# Reading a minibinder's interface with a bacterial DUF2695 protein

The starting design is an 81-residue minibinder that lays two helices against a bacterial DUF2695 domain-containing protein. All structures and binding effects described here are computed estimates, and none has been tested by experiment.

Target sequence: MAKNNDKAHQRALKNAWKQQQQEAFEADLPMTRPLFQLLFDYLDREVDKKGCDHSLTLTKRLLAERGVENAEAVIAWLNDNGGYCDCEVLFNVEEKFE

Starting binder sequence: DIIIIVIIMFRIYKKFRKFVQKLLEIIRQFRKKNKKKKNKSGQQQSEQRRYERMMRQLRIIIRFLRRMRRMMRIIIKKILL

In silico complex, binder last:
């Protein structure tokens, strides 16, 4: 009785915490989710073809091609989320959108 | 059964993920050091070739881990449905 209510309460607290974390992540995004998906698909092709020079060369190219005005903010956000090179964007950053 | 397999896959994924993250950090520090040097000696060229080979292998590993992650998500969705 109290033990079952505690389990349901603990599950509700965990769900509320997860919701808060996701809402914070979405609010902090420097560009739209579709544009991030476009970036990841682009990097998936281009890193396979060209490799990674251990910088955000391909990422910056896509941001310029798509006319992203706040590219510096996007790059800073990527660095804060573990993306210091094109490989890390695919490995560390893409996972956060999944 | 299927749930146990997914748990094992996730633990393996986490271990390889930590390994790849450590390698990427080492490569980042290596690049910082070499950016300060304008002239490369024969020893520095050998180190650069070794790191380039490691990077090619790392790209293969990263693609494998991304596929493994995708597969785990598909399996989990089927279990939850």
């Amino acid at each position: 009785m109290a033990k079952n209510n505690d389990k349901a309460h603990q599950r509700a607290l965990k769900n509320a915490w997860k919701q808060q974390q996701q809402e914070a992540f979405e609010a902090d995004l420097p560009m739209t989710r579709p544009l991030f998906q476009l970036l990841f698909d682009y990097l998936d092709r281009e890193v396979d073809k060209k490799g990674c020079d251990h910088s955000l060369t391909l990422t910056k190219r896509l941001l310029a091609e798509r006319g992203v005005e706040n590219a510096e903010a996007v790059i800073a956000w990527l660095n804060d989320n573990g993306g210091y090179c094109d490989c890390e964007v695919l490995f560390n950053v893409e996972e956060k959108f999944e | 059964d299927i749930i146990i397999i997914v748990i094992i896959m996730f633990r393996i994924y986490k271990k390889f993920r930590k390994f790849v993250q450590k390698l990427l950090e080492i490569i980042r520090q290596f690049r910082k050091k070499n950016k300060k040097k304008k002239n490369k000696s024969g020893q520095q060229q050998s180190e650069q070739r070794r790191y380039e080979r490691m990077m090619r292998q790392l790209r293969i590993i990263i693609r494998f881990l991304r596929r493994m992650r995708r597969m785990m998500r598909i399996i989990i969705k089927k279990i939850l449905l």

The target's Phe91 sits between the helices, against binder residues including Val20, Ile62 and Leu65. Binder arginines pair with the target's acidic Asp44, Asp48, Glu88, Glu94, Glu95 and Glu98, while binder Ile27, Arg31 and Met55 rest on His54 in a target loop. Each step makes one or two swaps in the parent, meaning the best design so far.

## 1. Gln21Pro + Arg69Ala

What happens with proline in helix 1 and alanine in helix 2? Gln21Pro + Arg69Ala is predicted to bind worse than the parent. Binder Gln21 touches target Phe91 and hydrogen-bonds to Asn92, while binder Arg69 bonds to the Phe91 backbone and forms salt bridges with target Glu94, Glu95 and Glu98.

The variant cannot be placed reliably on the target. Proline may disrupt the helix and alanine removes a charge, but this step cannot separate their effects.

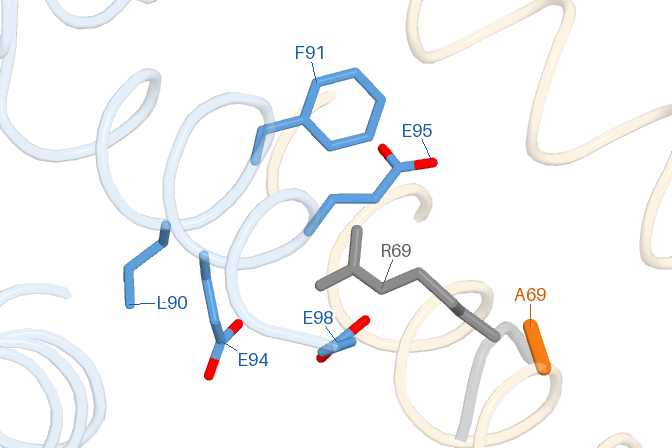
Arg69Ala, laid onto the parent's pose near target Phe91, Glu94, Glu95 and Glu98, with the old side chain gray, the new one orange and target residues blue. Only one of the repeated predictions is pictured each time, with dashes for its possible hydrogen bonds; the text counts only contacts that most of the models share.

## 2. Tyr13Phe

Does a hydroxyl on helix 1 matter? Tyr13Phe is expected to hurt. Binder Tyr13 hydrogen-bonds to target Glu95, and phenylalanine keeps the ring without the donor group. No dependable binding arrangement emerges, but so small a chemical change points to the hydroxyl as useful.

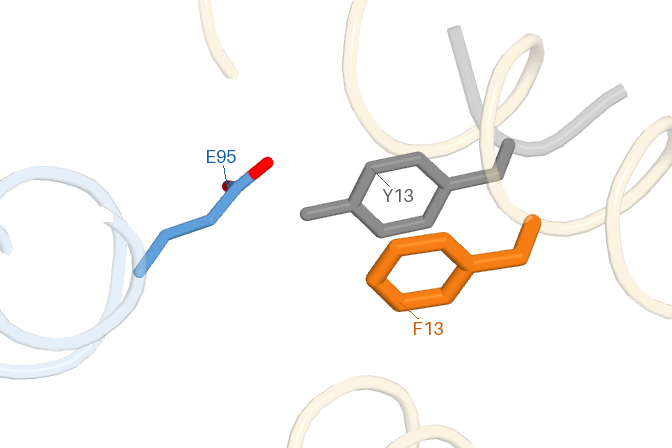
Tyr13Phe beside target Glu95.

## 3. Arg69Ser

How does a small polar residue fare at position 69? Arg69Ser scores below the parent. Serine has neither the charge nor the reach that arginine brings to target Glu94, Glu95 and Glu98. The variant's placement is uncertain, but this lone swap shows that position 69 matters to the prediction in its own right.

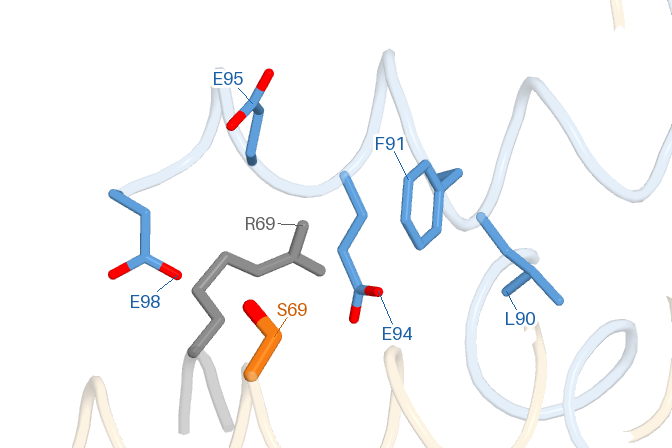
Arg69Ser near target Phe91, Glu94, Glu95 and Glu98.

## 4. Leu65Val

What if a hydrophobic side chain on helix 2 shrinks? With Leu65Val, predicted affinity is lower. Binder Leu65 lies against target Phe91, and the shorter valine may cover that ring less well, besides being less suited to a helix. The modeled complex is too uncertain to confirm either idea.

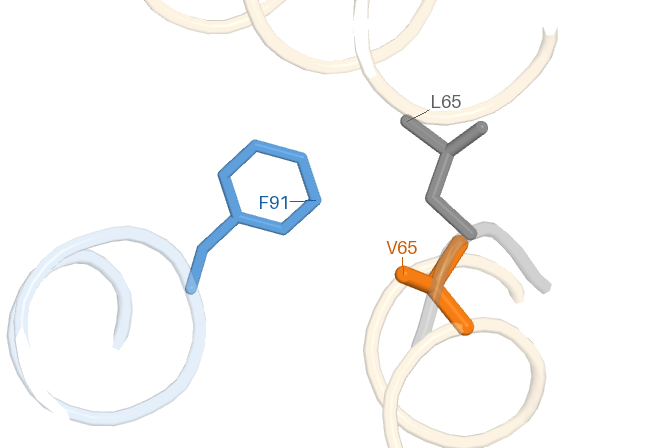
Leu65Val beside target Phe91.

## 5. Arg17Lys

Are arginine and lysine interchangeable at this helix 1 position? Arg17Lys scores about level with the parent, which stays in place. Both side chains lean on target Phe91 and form a salt bridge with Glu95, so a long stem with a positive tip seems sufficient.

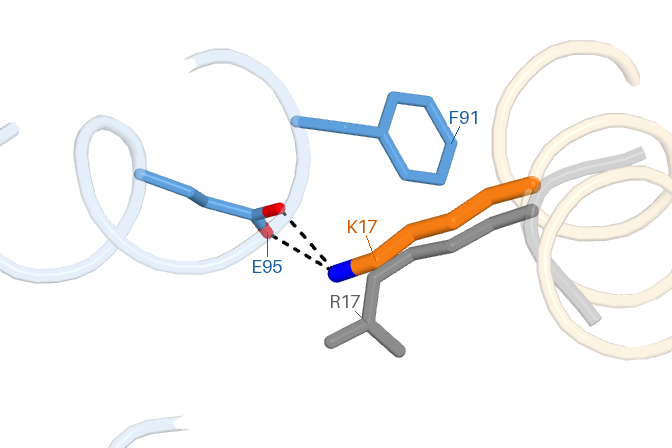
Arg17Lys with target Phe91 and Glu95.

## 6. Tyr13Arg + Ile79Leu

What comes of adding a charge to helix 1 while altering the end of helix 2? Tyr13Arg + Ile79Leu is predicted to bind worse. Binder Tyr13 bonds to target Glu95, whereas binder Ile79 has no consistent partner on the target. That makes losing tyrosine the likelier cause, but with paired swaps and no trustworthy complex, the blame remains unsettled.

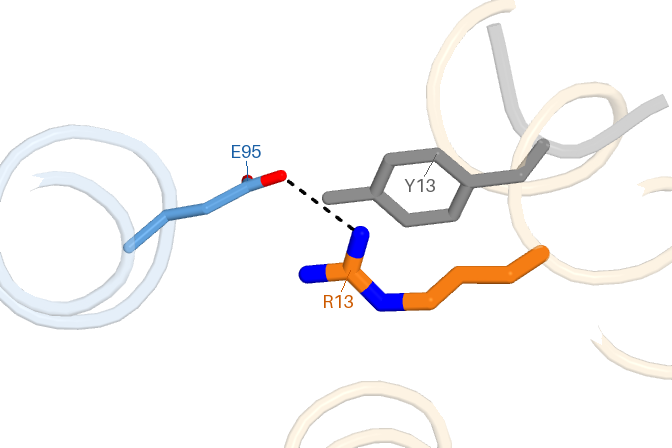
Tyr13Arg beside target Glu95.

## 7. Arg59Gln

What does removing a charge at position 59 of helix 2 do? Arg59Gln is expected to help, and the variant becomes the parent. The arginine lies against target Val47, Gly51 and Cys87 without a salt bridge. Glutamine keeps Gly51 and Cys87, touches target Cys52 and hydrogen-bonds to its backbone, while binder Met55 gains contact with Cys87. A shorter, neutral side chain plausibly suits this uncharged patch better.

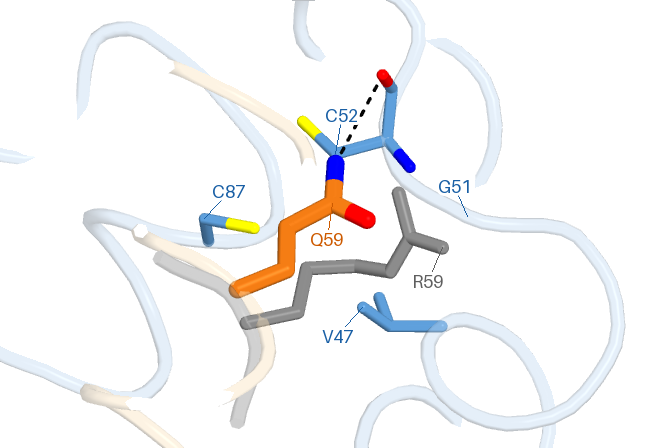
Arg59Gln among target Val47, Gly51, Cys52 and Cys87.

## 8. Arg28Thr

And removing a charge from helix 1? Arg28Thr scores below the parent. Binder Arg28 rests on target Tyr84 and pairs with Glu88, while threonine only grazes Glu88. Binder Leu65 also loses target Phe91. New contacts elsewhere, including a salt bridge from binder Arg66 to target Asp41, apparently do not compensate.

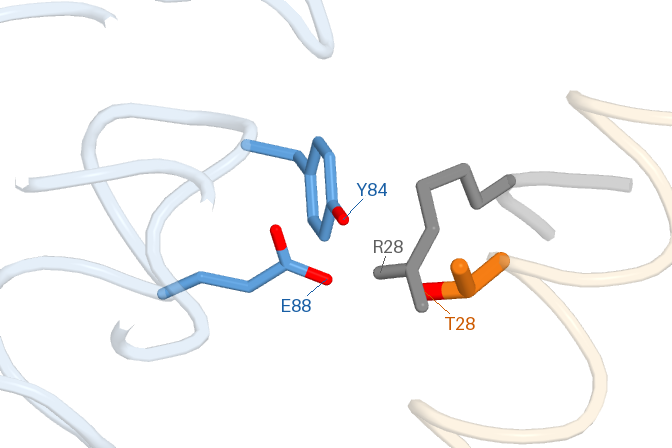
Arg28Thr with target Tyr84 and Glu88.

## 9. Gln59Asp

How does position 59 respond to a negative charge? Gln59Asp leaves predicted affinity about unchanged, so glutamine stays. Aspartate trades the contacts with target Gly51, Cys52 and Cys87 for a hydrogen bond to His54. Glutamine's backbone bond therefore looks replaceable, and the gain in step 7 may owe more to shedding arginine's length or positive charge.

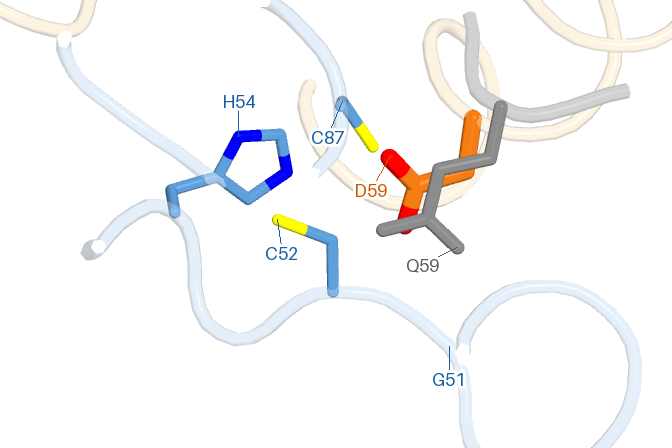
Gln59Asp among target Gly51, Cys52, His54 and Cys87.

## 10. Leu65Ile

Does shape matter when size stays the same? Leu65Ile is expected to hurt. Isoleucine still touches target Phe91, but farther along helix 2, binder Met55 loses target Cys52 and Cys87. Both isoleucine and valine branch next to the backbone, which may disturb how this helix sits and would explain why leucine outperforms them.

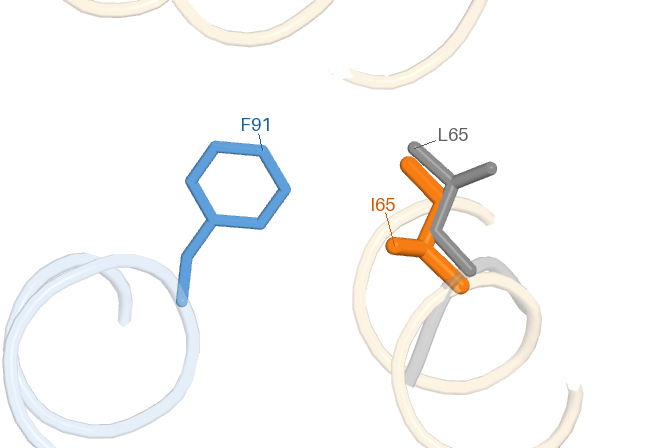
Leu65Ile beside target Phe91.

## 11. Arg69Lys

Is positive charge all that position 69 needs? Arg69Lys is predicted to bind worse. The parent's arginine pairs with target Glu94, Glu95 and Glu98, while the lysine variant finds no convincing position on the target. Taken with serine's result, this suggests that arginine's reach and broad guanidinium group matter for spanning neighboring acids.

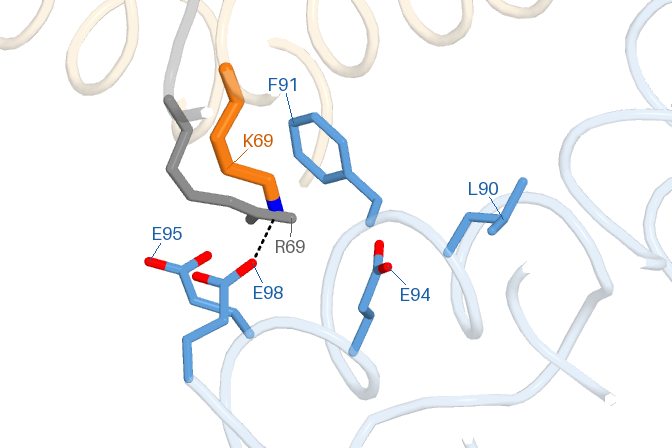
Arg69Lys near target Phe91, Glu94, Glu95 and Glu98.

## 12. Met55Phe

What if a flexible side chain on helix 2 becomes an aromatic ring? With Met55Phe, predicted affinity is much higher, and the swap is carried forward. Phenylalanine touches the same target residues as methionine: Cys52, His54 and Cys87. The binder's Glu52 now meets target His54 and hydrogen-bonds to it, although other contacts lapse, including binder Arg31's bond to the target Asp53 backbone.

These changes alone do not explain so large a gain. The flat, rigid ring may simply fit this loop more closely.

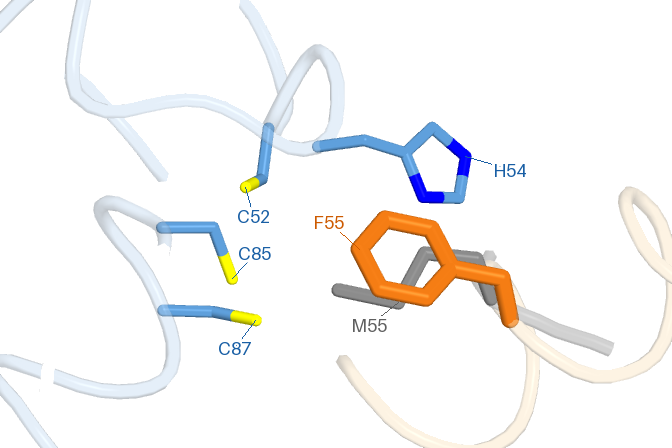
Met55Phe among target Cys52, His54, Cys85 and Cys87.

## 13. Tyr13Arg + Arg66Met

Suppose helix 1 gains an arginine and helix 2 loses one: what follows? Tyr13Arg + Arg66Met scores far below the parent, with no reliable docking. Binder Tyr13 bonds to target Glu95, and binder Arg66 pairs with target Asp44 and Glu94 while bonding to the Leu90 backbone. Methionine cannot reproduce that polar network. Still, Tyr13Arg is never tested alone, so the loss cannot be assigned to either swap.

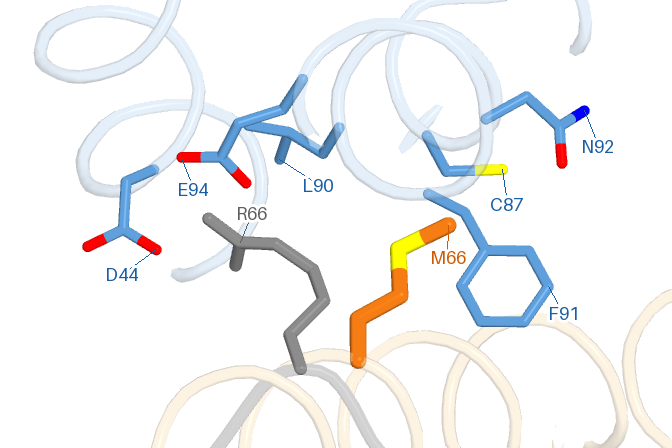
Arg66Met, laid onto the parent's pose near target Asp44, Leu90, Phe91 and Glu94.

## 14. Phe55His

How does a different ring fare at position 55? Phe55His is predicted to bind far worse. Histidine still touches target Cys52 and His54, and even hydrogen-bonds to His54, but it loses Cys87, and binder Glu52 lets go of His54. The site seems to value a larger, nonpolar surface over a hydrogen bond from this position.

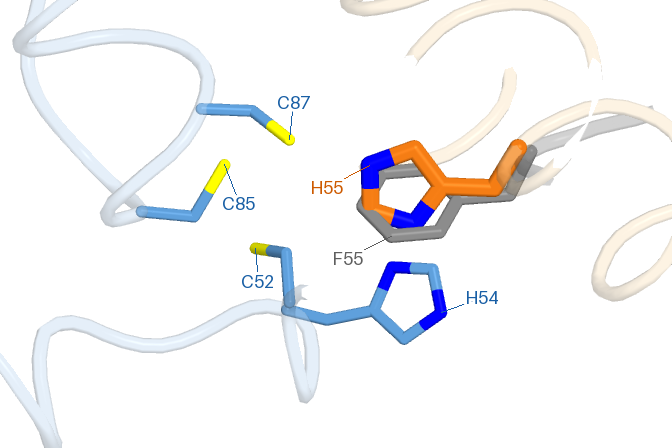
Phe55His among target Cys52, His54, Cys85 and Cys87.

## 15. Arg63Gln + Arg70Met

What happens when two helix 2 arginines turn neutral? Arg63Gln + Arg70Met is expected to hurt. At binder position 63, a salt bridge to target Asp48 becomes a hydrogen bond, and at position 70, a salt bridge to target Glu94 fades to a glancing touch. Binder Arg67 picks up Asp48, apparently without making up the difference. Weaker charge pairing is a likely cause, though each swap's share is unknown.

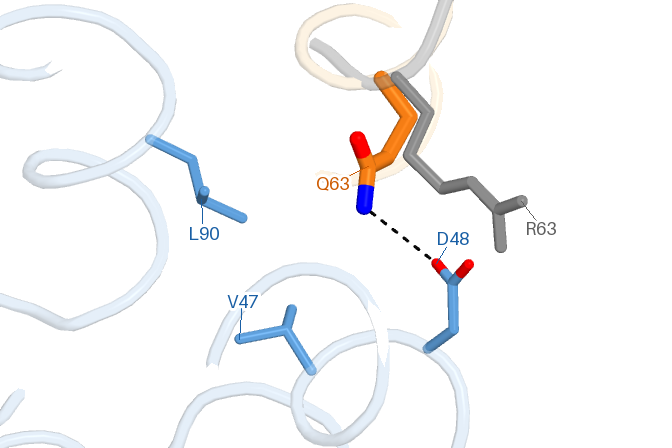
Arg63Gln near target Val47, Asp48 and Leu90.

## 16. Arg17Lys + Leu24Met

What do two conservative swaps on helix 1 do together? Arg17Lys + Leu24Met scores above the parent, and both are kept. Lysine preserves the contacts with target Phe91 and Glu95 and adds a hydrogen bond to the Phe91 backbone. Methionine settles against target Glu88, which leucine only brushes in this parent. Elsewhere, binder Arg56 and Arg70 gain bonds to target Cys52 and Asp44, respectively, while binder Arg69 loses Glu94 and the Phe91 backbone.

Step 5 hints that methionine makes the difference, but it tested lysine in another parent, so the credit stays with the pair.

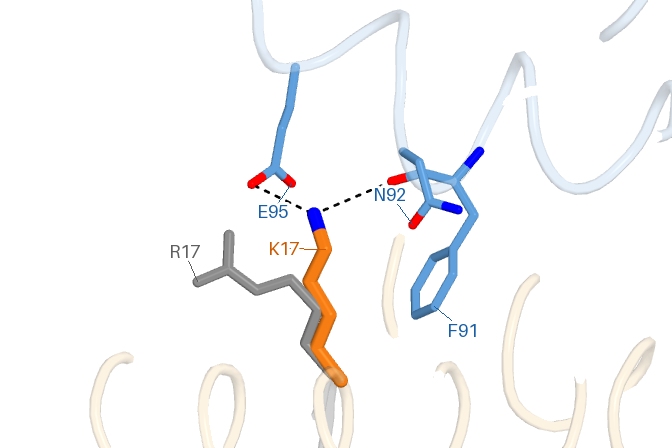
Arg17Lys with target Phe91, Asn92 and Glu95.

## What this target wants

The best design carries Arg17Lys + Leu24Met + Met55Phe + Arg59Gln. It is predicted to bind far better than the start, and its interface is modeled with confidence.

Final binder sequence: DIIIIVIIMFRIYKKFKKFVQKLMEIIRQFRKKNKKKKNKSGQQQSEQRRYERMFRQLQIIIRFLRRMRRMMRIIIKKILL

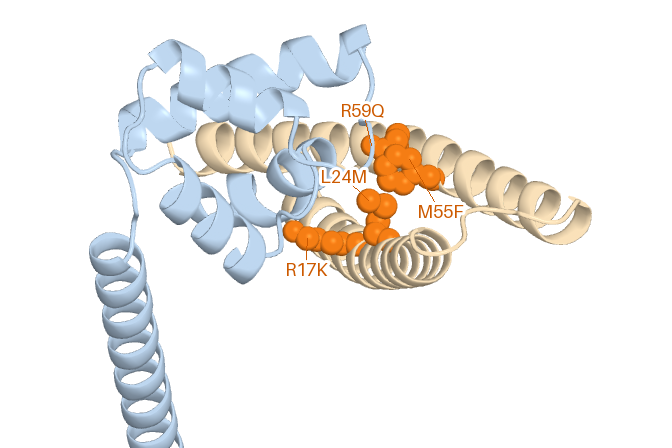
The whole final complex, with the target pale blue, the binder pale orange and side chains that differ from the start as orange spheres.

At the patch formed by target Cys52, His54 and Cys87, the predictions favor a large, nonpolar ring at binder position 55, with glutamine or aspartate in place of arginine at 59. Around target Phe91, they favor leucine at binder position 65, alongside the untested Val20 and Ile62. Position 17 accepts either arginine or lysine, and lysine combined with methionine at 24 does best.

Across the acidic surface, the predictions favor keeping binder Tyr13 for target Glu95, Arg28 for Tyr84 and Glu88, and Arg69 for Glu95 and Glu98. Binder Arg63, Arg66 and Arg70 also look worth keeping, though that evidence comes only from paired swaps.

The predictions argue against histidine at 55, valine or isoleucine at 65, serine or lysine at 69, threonine at 28 and losing the hydroxyl at 13. Proline within helix 1 is suspect too. Overall, they favor long, positive side chains where the target offers acids, and well-shaped nonpolar ones against its Phe91 and His54 patches.